# A three-helix minibinder against a chalcone isomerase family protein, one substitution at a time

The target is a chalcone isomerase family protein from Catenovulum sediminis; the sequence here may be only one domain of it. None of the binding changes below was measured: structures and outcomes alike are computed.

Target: MKLLLIFLSIFCLSIGQAEENAKTLTTDTHPEKFWQFVQPTGRAQLKVLFWQVYDAWYYQTNSQQALRLRYLRDFSKNELIKETLQQWKRMELYTDSHQKWLDQLVYIWPDISAGDELTLLIDAQASSYFFYNNQLIGSISAQNFGQDFLMIWLGEEAEYPDVRDQLLGHKSK

The site mixes greasy and charged surface. Val48, Trp51 and Val53 lie in strands, and Leu49, Phe50 and Phe75 in loops. Around them sit Glu79, Lys82, Glu83 and Gln87 in helices, plus Glu159 and Tyr160 in a loop.

The binder is a 66-residue minibinder with three helices.

Starting binder: MMLELWEALSKEEKRMFEAMHKLYQKVKKKLKKAGVPKEKLEELEERFKEYFSYLLIAIVERKRRQ

The two are predicted to dock like this:
Amino acid sequence: MKLLLIFLSIFCLSIGQAEENAKTLTTDTHPEKFWQFVQPTGRAQLKVLFWQVYDAWYYQTNSQQALRLRYLRDFSKNELIKETLQQWKRMELYTDSHQKWLDQLVYIWPDISAGDELTLLIDAQASSYFFYNNQLIGSISAQNFGQDFLMIWLGEEAEYPDVRDQLLGHKSK
Amino acid sequence: MMLELWEALSKEEKRMFEAMHKLYQKVKKKLKKAGVPKEKLEELEERFKEYFSYLLIAIVERKRRQ
């Protein structure tokens, strides 16, 4: 099936996490260095008409995934949260759990200035960590959050399929 | 604000803007090849961005009023 990446993500979410997670967590307590040691699976730039919005890099290992965004324009946290809501609604994923996560993101995400980076790391236990300019700023431990967030860029329903294919390491025409 | 308005468009409305943008890029390329001064090309692009922004706002506001 051409959805192996989705299945791998779902597999990570659905399986128990106890023993492997404990060892991985101690090694990954400094995940801001993750993208220094892991080659990206792919990279892309989102452009909307005349506007370059961000550069993006996608990273994956056997047990972890990361999405690193370098914004090229200013965005308020309210804009980022509203965009996330709209994408989950468009993909027909939005539930009460997603709203609870959006409420948590209000306290995690800062306003973004052009040149700033926001990074999601999903660890071996399917916990999600956010970094702002390589500093940990918060986490969401809910098992499904990270994959539902990544689906905005990487899912079959992603709004920008060329960006998805580039992030996944496929060549786009 | 611009990204929020863009995401409020239907898929068909987004396709319309993308088609207009592609056409504009083709015209800009031809004008550049024909020797139109860089300063005039920049002025043209700023006016086109203004039209895009105005049209985007107008469409989204019309939809919100029903």

In its modelled pose, helix 1 sets Met2 against Trp51, Leu3 against Phe75, and Trp6 against Val48 and Leu49. Glu7 hydrogen-bonds to Tyr160, though it sits near the like-charged Glu83 and Glu159. On helix 2, Lys14 forms a salt bridge with Glu159, while Phe17, His21 and Tyr24 cover Leu49 and Phe50. Helix 3 adds Glu45, Lys49 and Phe52 around Phe50. This design is the first running best.

## 1. E4I/F48Y

Relative to the running best, E4I/F48Y makes the predicted interaction with the target much weaker. In the old pose, Glu4 on helix 1 only grazes the target's Lys82, and Phe48 on helix 3 only grazes Phe50. The model finds no reliable placement for the variant, so there are no new contacts to read. One possible factor is that isoleucine gives up a negative charge near a lysine, but the pair isn't separated. The starting design stays.

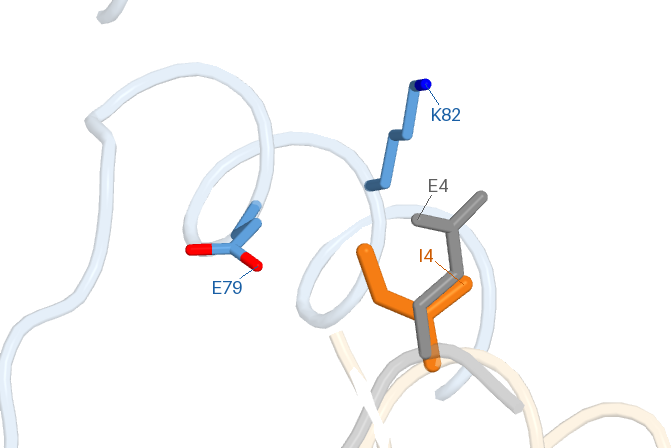
Close-up of E4I near the target's Glu79 and Lys82, with the old side chain gray, the new one orange and target residues blue. Throughout, dashed lines are the polar contacts of just the one model drawn; some don't hold up in repeat predictions, and the text doesn't count them.

## 2. H21Y

H21Y / the target: predicted unfavorable, by a plain margin. His21, on helix 2, touches Leu49 and Phe50, and its side chain hydrogen-bonds to the backbone of Leu49. Tyrosine is also aromatic and can hydrogen-bond, but it is larger, so a poor fit is a reasonable guess. The variant's pose is too uncertain to check that. The starting design remains the running best.

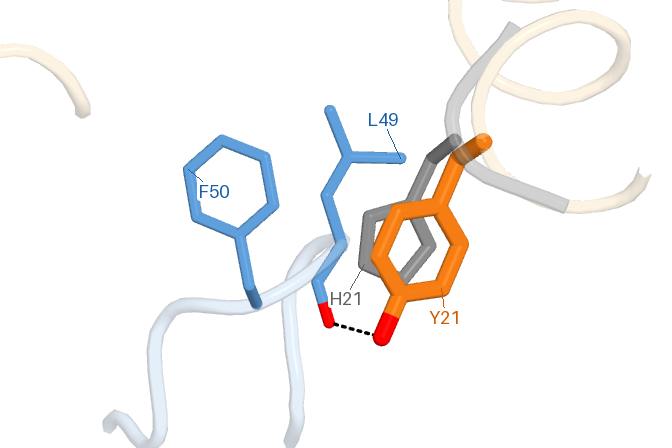
Close-up of H21Y, with the target's Leu49 and Phe50 drawn.

## 3. L3E/H21L

Against the target, L3E/H21L makes for a far worse binder, as predicted. Leu3 on helix 1 rests against Phe75, and His21 has the contacts described in step 2. Glutamate probably suits the greasy Phe75 poorly, and leucine's side chain cannot hydrogen-bond to the Leu49 backbone. With no trustworthy pose and two substitutions at once, the blame can't be divided. The starting design carries on.

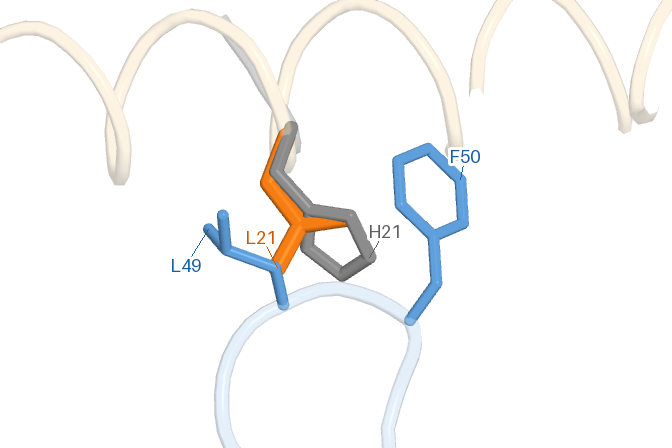
Close-up of H21L, laid onto the earlier design's pose, with the target's Leu49 and Phe50 drawn.

## 4. Q25M/K49Y

If Q25M/K49Y is introduced, the predicted verdict for binding will be a large impairment. Gln25 on helix 2 has only a marginal contact with Phe50, whereas Lys49 on helix 3 lies properly against it. Tyrosine could offer Phe50 an aromatic partner, but it loses the lysine's positive charge, which may matter. The variant's own pose is unresolved, and so is each substitution's share. The starting design is kept.

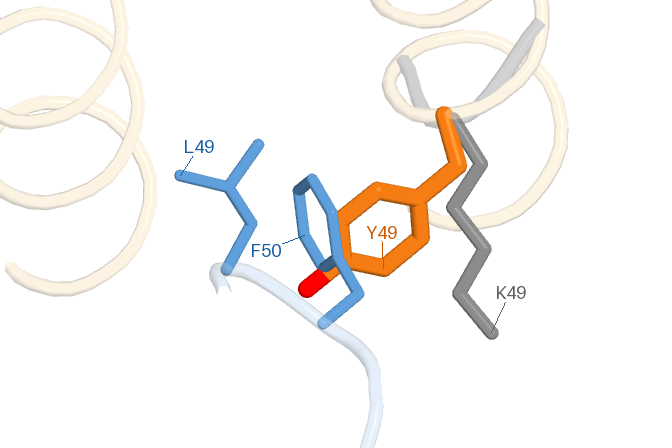
Close-up of K49Y, laid onto the earlier design's pose, with the target's Leu49 and Phe50 drawn.

## 5. K49N/R64M

Mutant: K49N/R64M; predicted classification: strongly affinity-reducing. Lys49 again starts against Phe50. Arg64, also on helix 3, sits near the target's Lys82, a like-charged neighbor, so removing its charge might look helpful. Any such benefit doesn't rescue the pair. Asparagine is shorter than lysine and uncharged, which plausibly costs contact with Phe50, but no dependable pose shows it. The running best is unchanged.

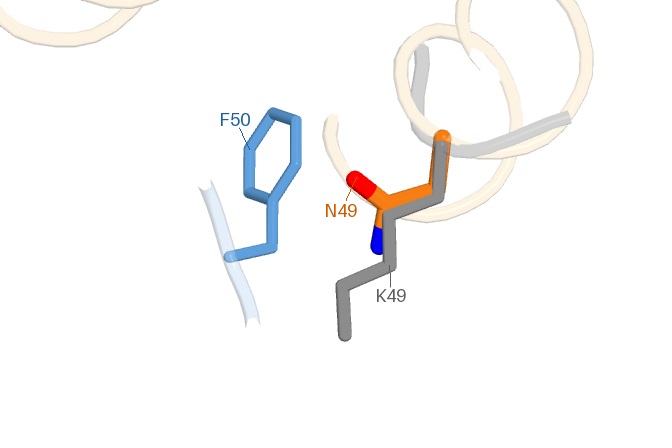
Close-up of K49N, laid onto the earlier design's pose, with the target's Phe50 drawn.

## 6. E7Y/E45L

Relative to the running best, E7Y/E45L makes the modelled interaction with the target much weaker. Glu7 on helix 1 touches Glu83 and hydrogen-bonds to Tyr160, despite two nearby acids. Glu45 on helix 3 lies against Phe50. Tyrosine removes the charge clash but is much bulkier, so it may not fit where glutamate did. The new pose isn't reliable enough to say, nor to separate the two changes. The starting design stays.

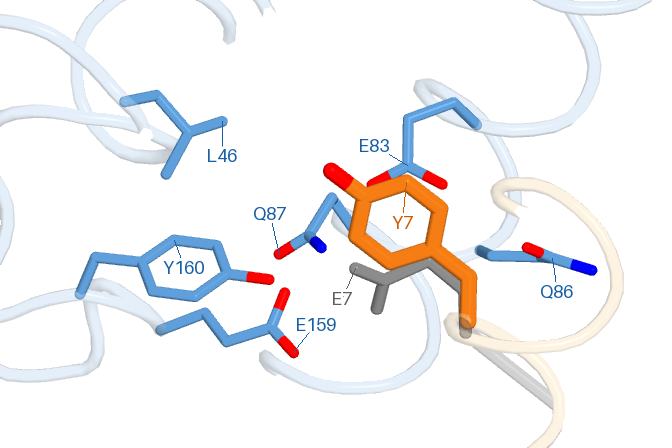
Close-up of E7Y, laid onto the earlier design's pose, with the target's Leu46, Glu83, Gln86, Gln87, Glu159 and Tyr160 drawn.

## 7. K14I/F17L

K14I/F17L / the target: predicted strongly unfavorable. Both positions are on helix 2: Lys14 forms a salt bridge with Glu159, and Phe17 covers Leu49. Isoleucine has no charge, so it cannot keep that salt bridge, a likely part of the loss. Leucine stays greasy but gives up the aromatic ring. The variant has no confident placement, and the effects remain pooled. The starting design goes forward.

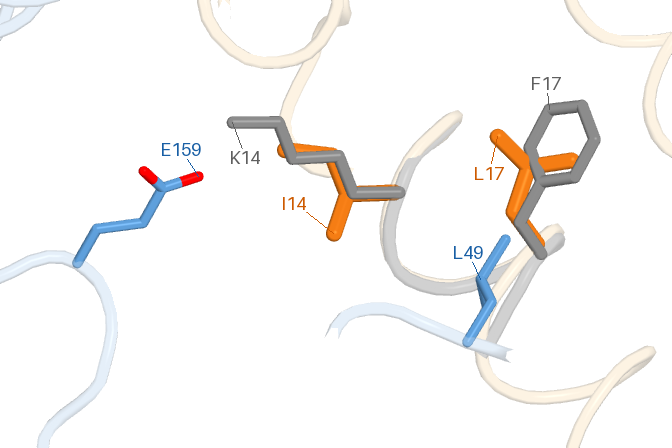
Close-up of K14I and F17L, laid onto the earlier design's pose, with the target's Leu49 and Glu159 drawn.

## 8. K14R

Against the target, K14R is predicted to make for a far better binder. The salt bridge between position 14 and Glu159 is still there, now made by arginine. Arginine's broader charged group may suit the carboxylate better, though that is an inference. Nearby contacts shift too: Glu7 now touches Tyr160 instead of Glu83, Lys49 reaches Trp51 as well as Phe50, and Trp6 loses a hydrogen bond to Tyr160. K14R is carried forward, and this design becomes the running best.

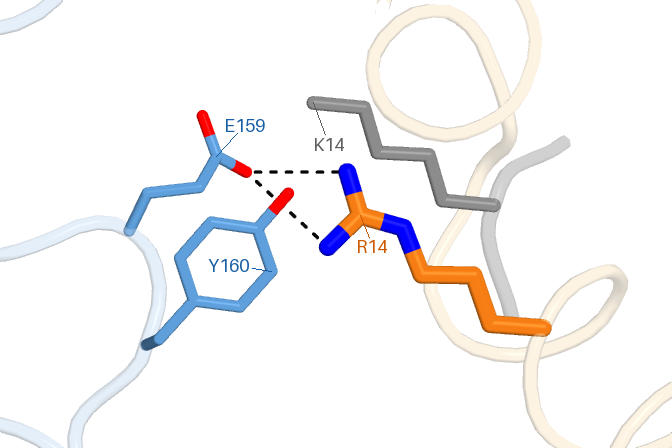
Close-up of K14R, with the target's Glu159 and Tyr160 drawn.

## 9. K49M

If K49M is introduced, the expected verdict for binding will be a large impairment. In the running best, Lys49 lies against both Phe50 and Trp51. Methionine is similarly long and flexible, and greasy, so it might seem a natural partner for two aromatics. What it lacks is the positive charge, which can interact favorably with aromatic rings. That is a plausible reason, but the variant's pose is uncertain. The K14R design stays.

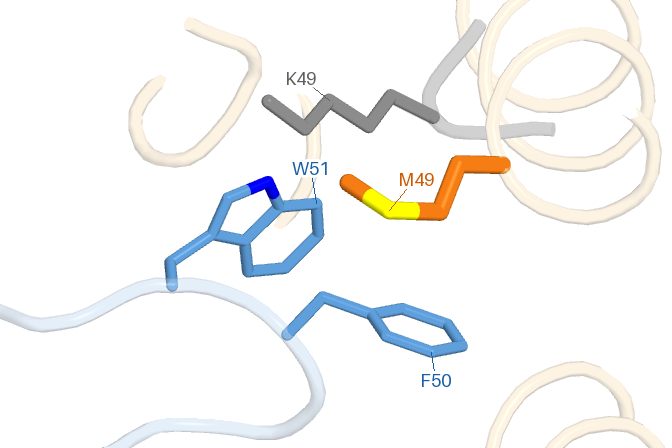
Close-up of K49M, with the target's Phe50 and Trp51 drawn.

## 10. E7M/H21Y

Mutant: E7M/H21Y; predicted classification: strongly affinity-reducing. Glu7 now touches Glu159 and Tyr160 and hydrogen-bonds to Tyr160; His21 still hydrogen-bonds to the Leu49 backbone. Methionine relieves the repulsion from Glu83 and Glu159 but cannot replace glutamate's hydrogen bond, which may outweigh the relief. H21Y was unfavorable alone in step 2, so it may contribute. No reliable pose settles the matter, and the K14R design is retained.

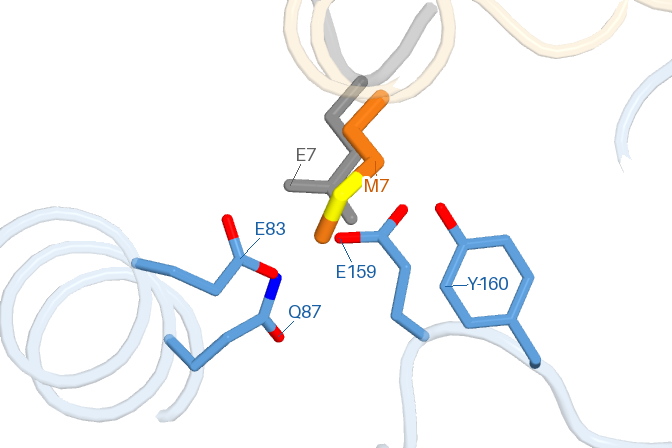
Close-up of E7M, laid onto the earlier design's pose, with the target's Glu83, Gln87, Glu159 and Tyr160 drawn.

## 11. L3I/L56M

Relative to the running best, L3I/L56M makes the predicted interaction with the target plainly stronger. Position 3 goes from touching Phe75 alone to touching Val48, Val53 and Phe75. On helix 3, Leu56 had no steady contact, while Met56 reaches Trp51, perhaps because methionine is longer. Both changes add greasy contact, but they were made together, so neither earns the credit alone. Both join K14R in the new running best.

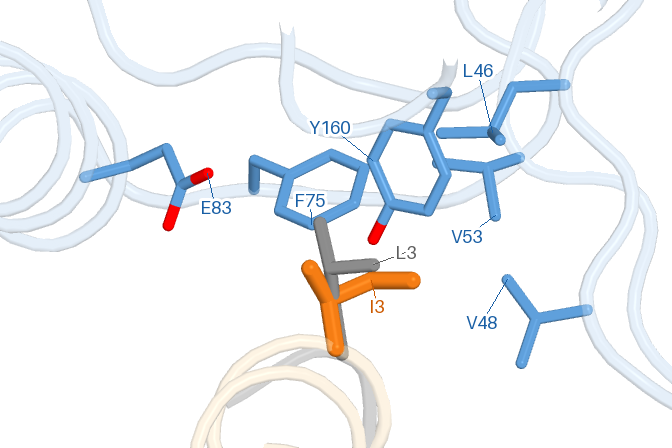
Close-up of L3I, with the target's Leu46, Val48, Val53, Phe75, Glu83 and Tyr160 drawn.

## 12. M1D/H21Y

M1D/H21Y / the target: predicted strongly unfavorable. Met1, in the loop before helix 1, barely met Glu79. Asp1 gains a salt bridge with the target's Arg73 but sits near the like-charged Glu79. Tyr21 keeps the contacts with Leu49 and Phe50 and adds a hydrogen bond to the Leu49 backbone. Meanwhile, Ile3 loses Val48 and Val53, and Glu4 loses its salt bridge with Lys82. Those losses may outweigh the gains, though the pair is unseparated. The step 11 design stays.

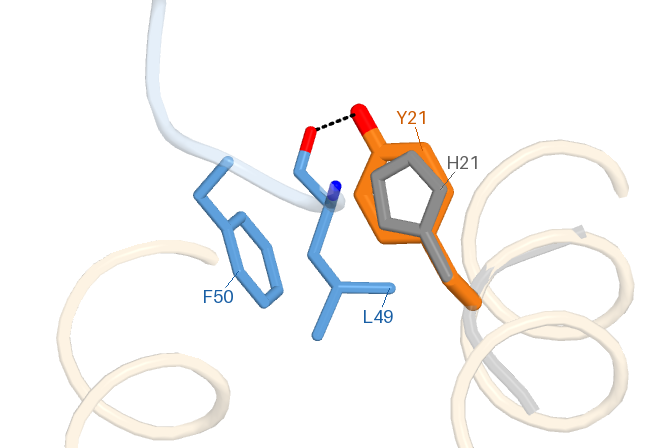
Close-up of H21Y, with the old binder laid onto the new pose and the target's Leu49 and Phe50 drawn.

## 13. E7D

Against the target, E7D makes for a far worse binder, by prediction. Glu7 had hydrogen bonds to Gln87 and Tyr160 and touched Glu159 and Tyr160. Asp7 keeps none of these, only the unfavorable closeness to Glu83. The charge is the same, so the shorter side chain is the likely problem. Ile3 also loses Val48, and Trp6 loses Tyr160. The running best doesn't change.

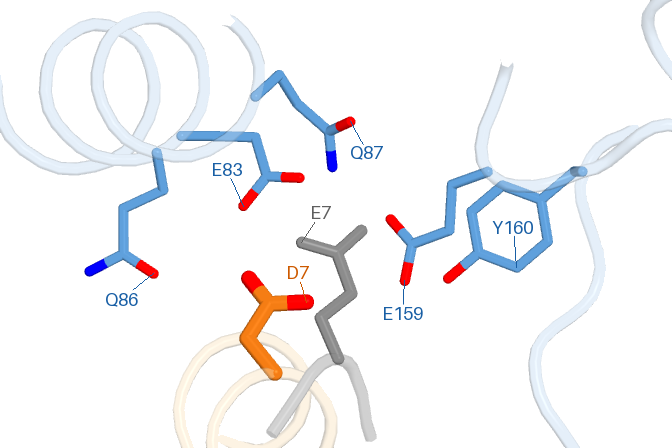
Close-up of E7D, with the target's Glu83, Gln86, Gln87, Glu159 and Tyr160 drawn.

## 14. K49M/F52I

If K49M/F52I is introduced, the predicted verdict for binding will be a large impairment. Lys49 lies against Phe50 and Trp51, and Phe52, also on helix 3, covers Leu49 and Phe50. K49M was already strongly unfavorable alone in step 9. Isoleucine is greasy but not aromatic, which may cost contact with Phe50, yet F52I's own effect can't be read here. The variant's pose is unreliable. The step 11 design continues.

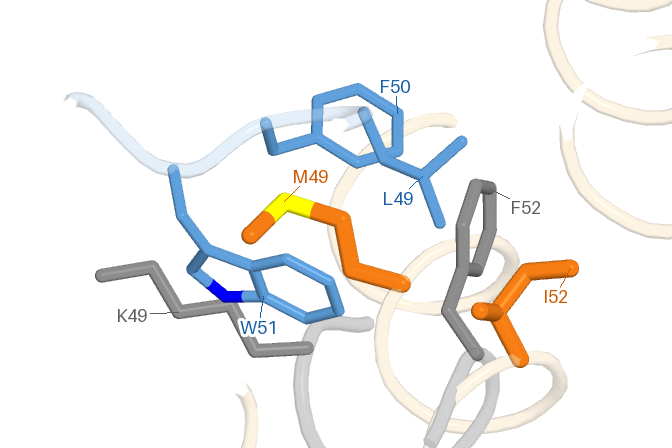
Close-up of K49M and F52I, with the target's Leu49, Phe50 and Trp51 drawn.

## 15. M2P/H21Y

Mutant: M2P/H21Y; predicted classification: strongly affinity-reducing. Met2, at the start of helix 1, sits against Trp51; Pro2 has no steady contact. Met1 partly fills in by touching Val48 and Trp51, and Tyr21 again hydrogen-bonds to the Leu49 backbone. But Ile3 swaps Val48 and Val53 for Glu79, and Glu4 loses Lys82. The lost greasy contact is a likely factor, with the shares unresolved. The running best holds.

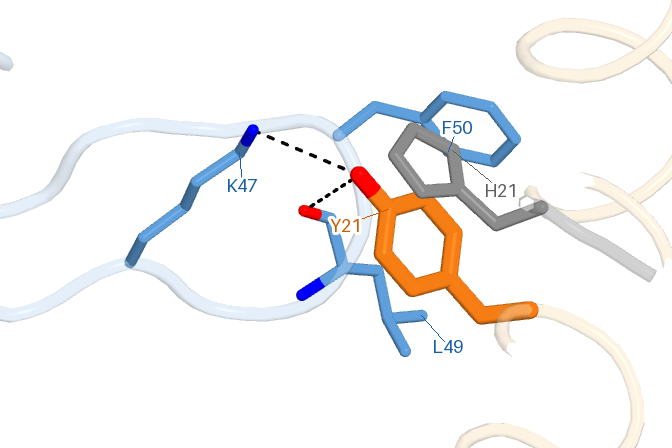
Close-up of H21Y, with the target's Lys47, Leu49 and Phe50 drawn.

## 16. M1Q/E45I

Relative to the running best, M1Q/E45I makes the computed interaction with the target much weaker. Met1 has little contact to lose, only a light brush with Glu79. Glu45 lies against Phe50, and isoleucine there would be greasy but uncharged. With no dependable pose for the variant, the old contacts don't explain so large a drop. The step 11 design is kept.

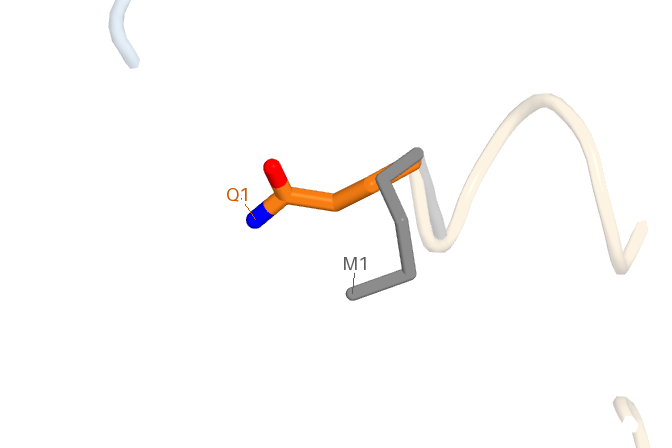
Close-up of M1Q, laid onto the earlier design's pose, with no target residue close enough to be drawn.

## 17. K49F

K49F / the target: predicted strongly unfavorable. Lys49 touches Phe50 and Trp51, and phenylalanine would put a third aromatic beside them. As with the other replacements at this position, the positive charge disappears, which may be the common problem. The model gives no firm pose to confirm it. The step 11 design remains the running best.

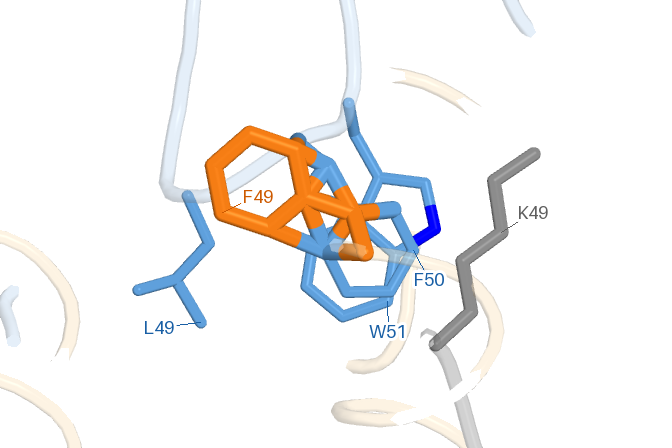
Close-up of K49F, with the target's Leu49, Phe50 and Trp51 drawn.

## 18. M2P

Against the target, M2P is predicted to make for a far worse binder. This is the proline change from step 15 on its own. Pro2 again loses Trp51, which Met1 picks up, and Trp6 gains a hydrogen bond to Tyr160. Still, Ile3 loses Val48 and Val53, and Glu4 loses its salt bridge with Lys82. Proline's short, rigid side chain is a poor stand-in for methionine, a likely reason for the drop. The running best is unchanged.

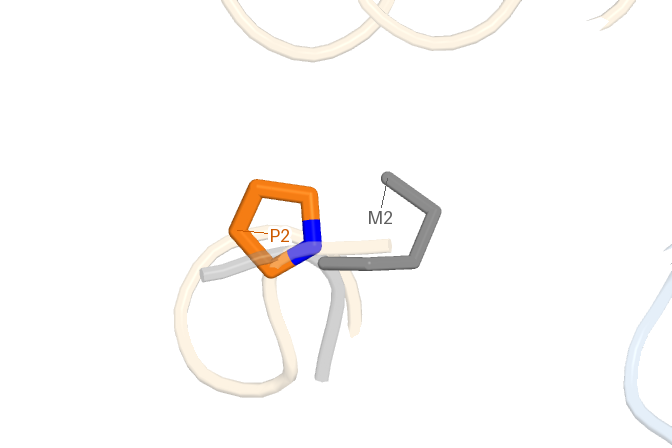
Close-up of M2P, with the old binder laid onto the new pose and no target residue close enough to be drawn.

## The overall best

The best design is the one from step 11, carrying L3I, K14R and L56M. It is predicted to bind far better than the start, though whether it really binds is unknown.

Best binder: MMIELWEALSKEERRMFEAMHKLYQKVKKKLKKAGVPKEKLEELEERFKEYFSYLMIAIVERKRRQ

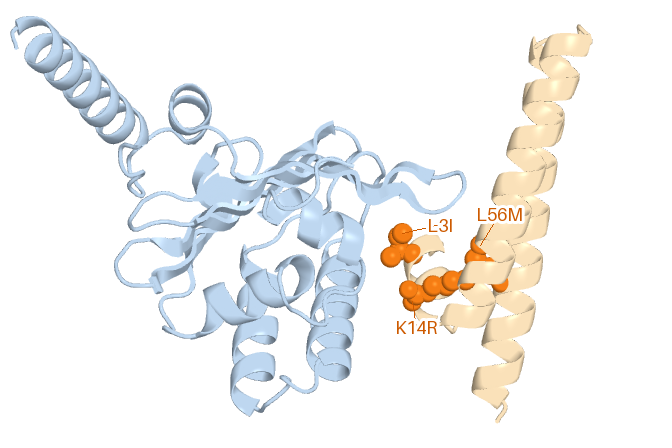
The whole final complex, with the target pale blue, the binder pale orange and the side chains that differ from the start shown as orange spheres.

## What this target wants from a binder

The predictions favor a positive charge at position 14, facing Glu159, with arginine clearly ahead of lysine. Position 7 favors glutamate: aspartate alone is much worse, and tyrosine and methionine fail in pairs. Being near two target acids is evidently tolerable when the side chain also reaches Gln87 and Tyr160.

Position 49 favors lysine beside Phe50 and Trp51. Methionine and phenylalanine each fail alone, and tyrosine and asparagine fail in company, so greasy or aromatic character isn't enough there. At position 21, histidine is favored over tyrosine, even though tyrosine can regain the Leu49 hydrogen bond in some modelled poses. Leucine was tried only alongside L3E.

Along helix 1, keep greasy side chains at positions 2 and 3, against Trp51 and the Val48, Val53 and Phe75 patch, and avoid proline at position 2. Isoleucine at 3 and methionine at 56 are favored as a pair, not proven singly. Glu4 is worth keeping for its salt bridge with Lys82, though its one replacement came with F48Y. Phe17, Glu45 and Phe52, around Leu49 and Phe50, are also best left alone, with the same caution: their replacements were only ever tested in pairs.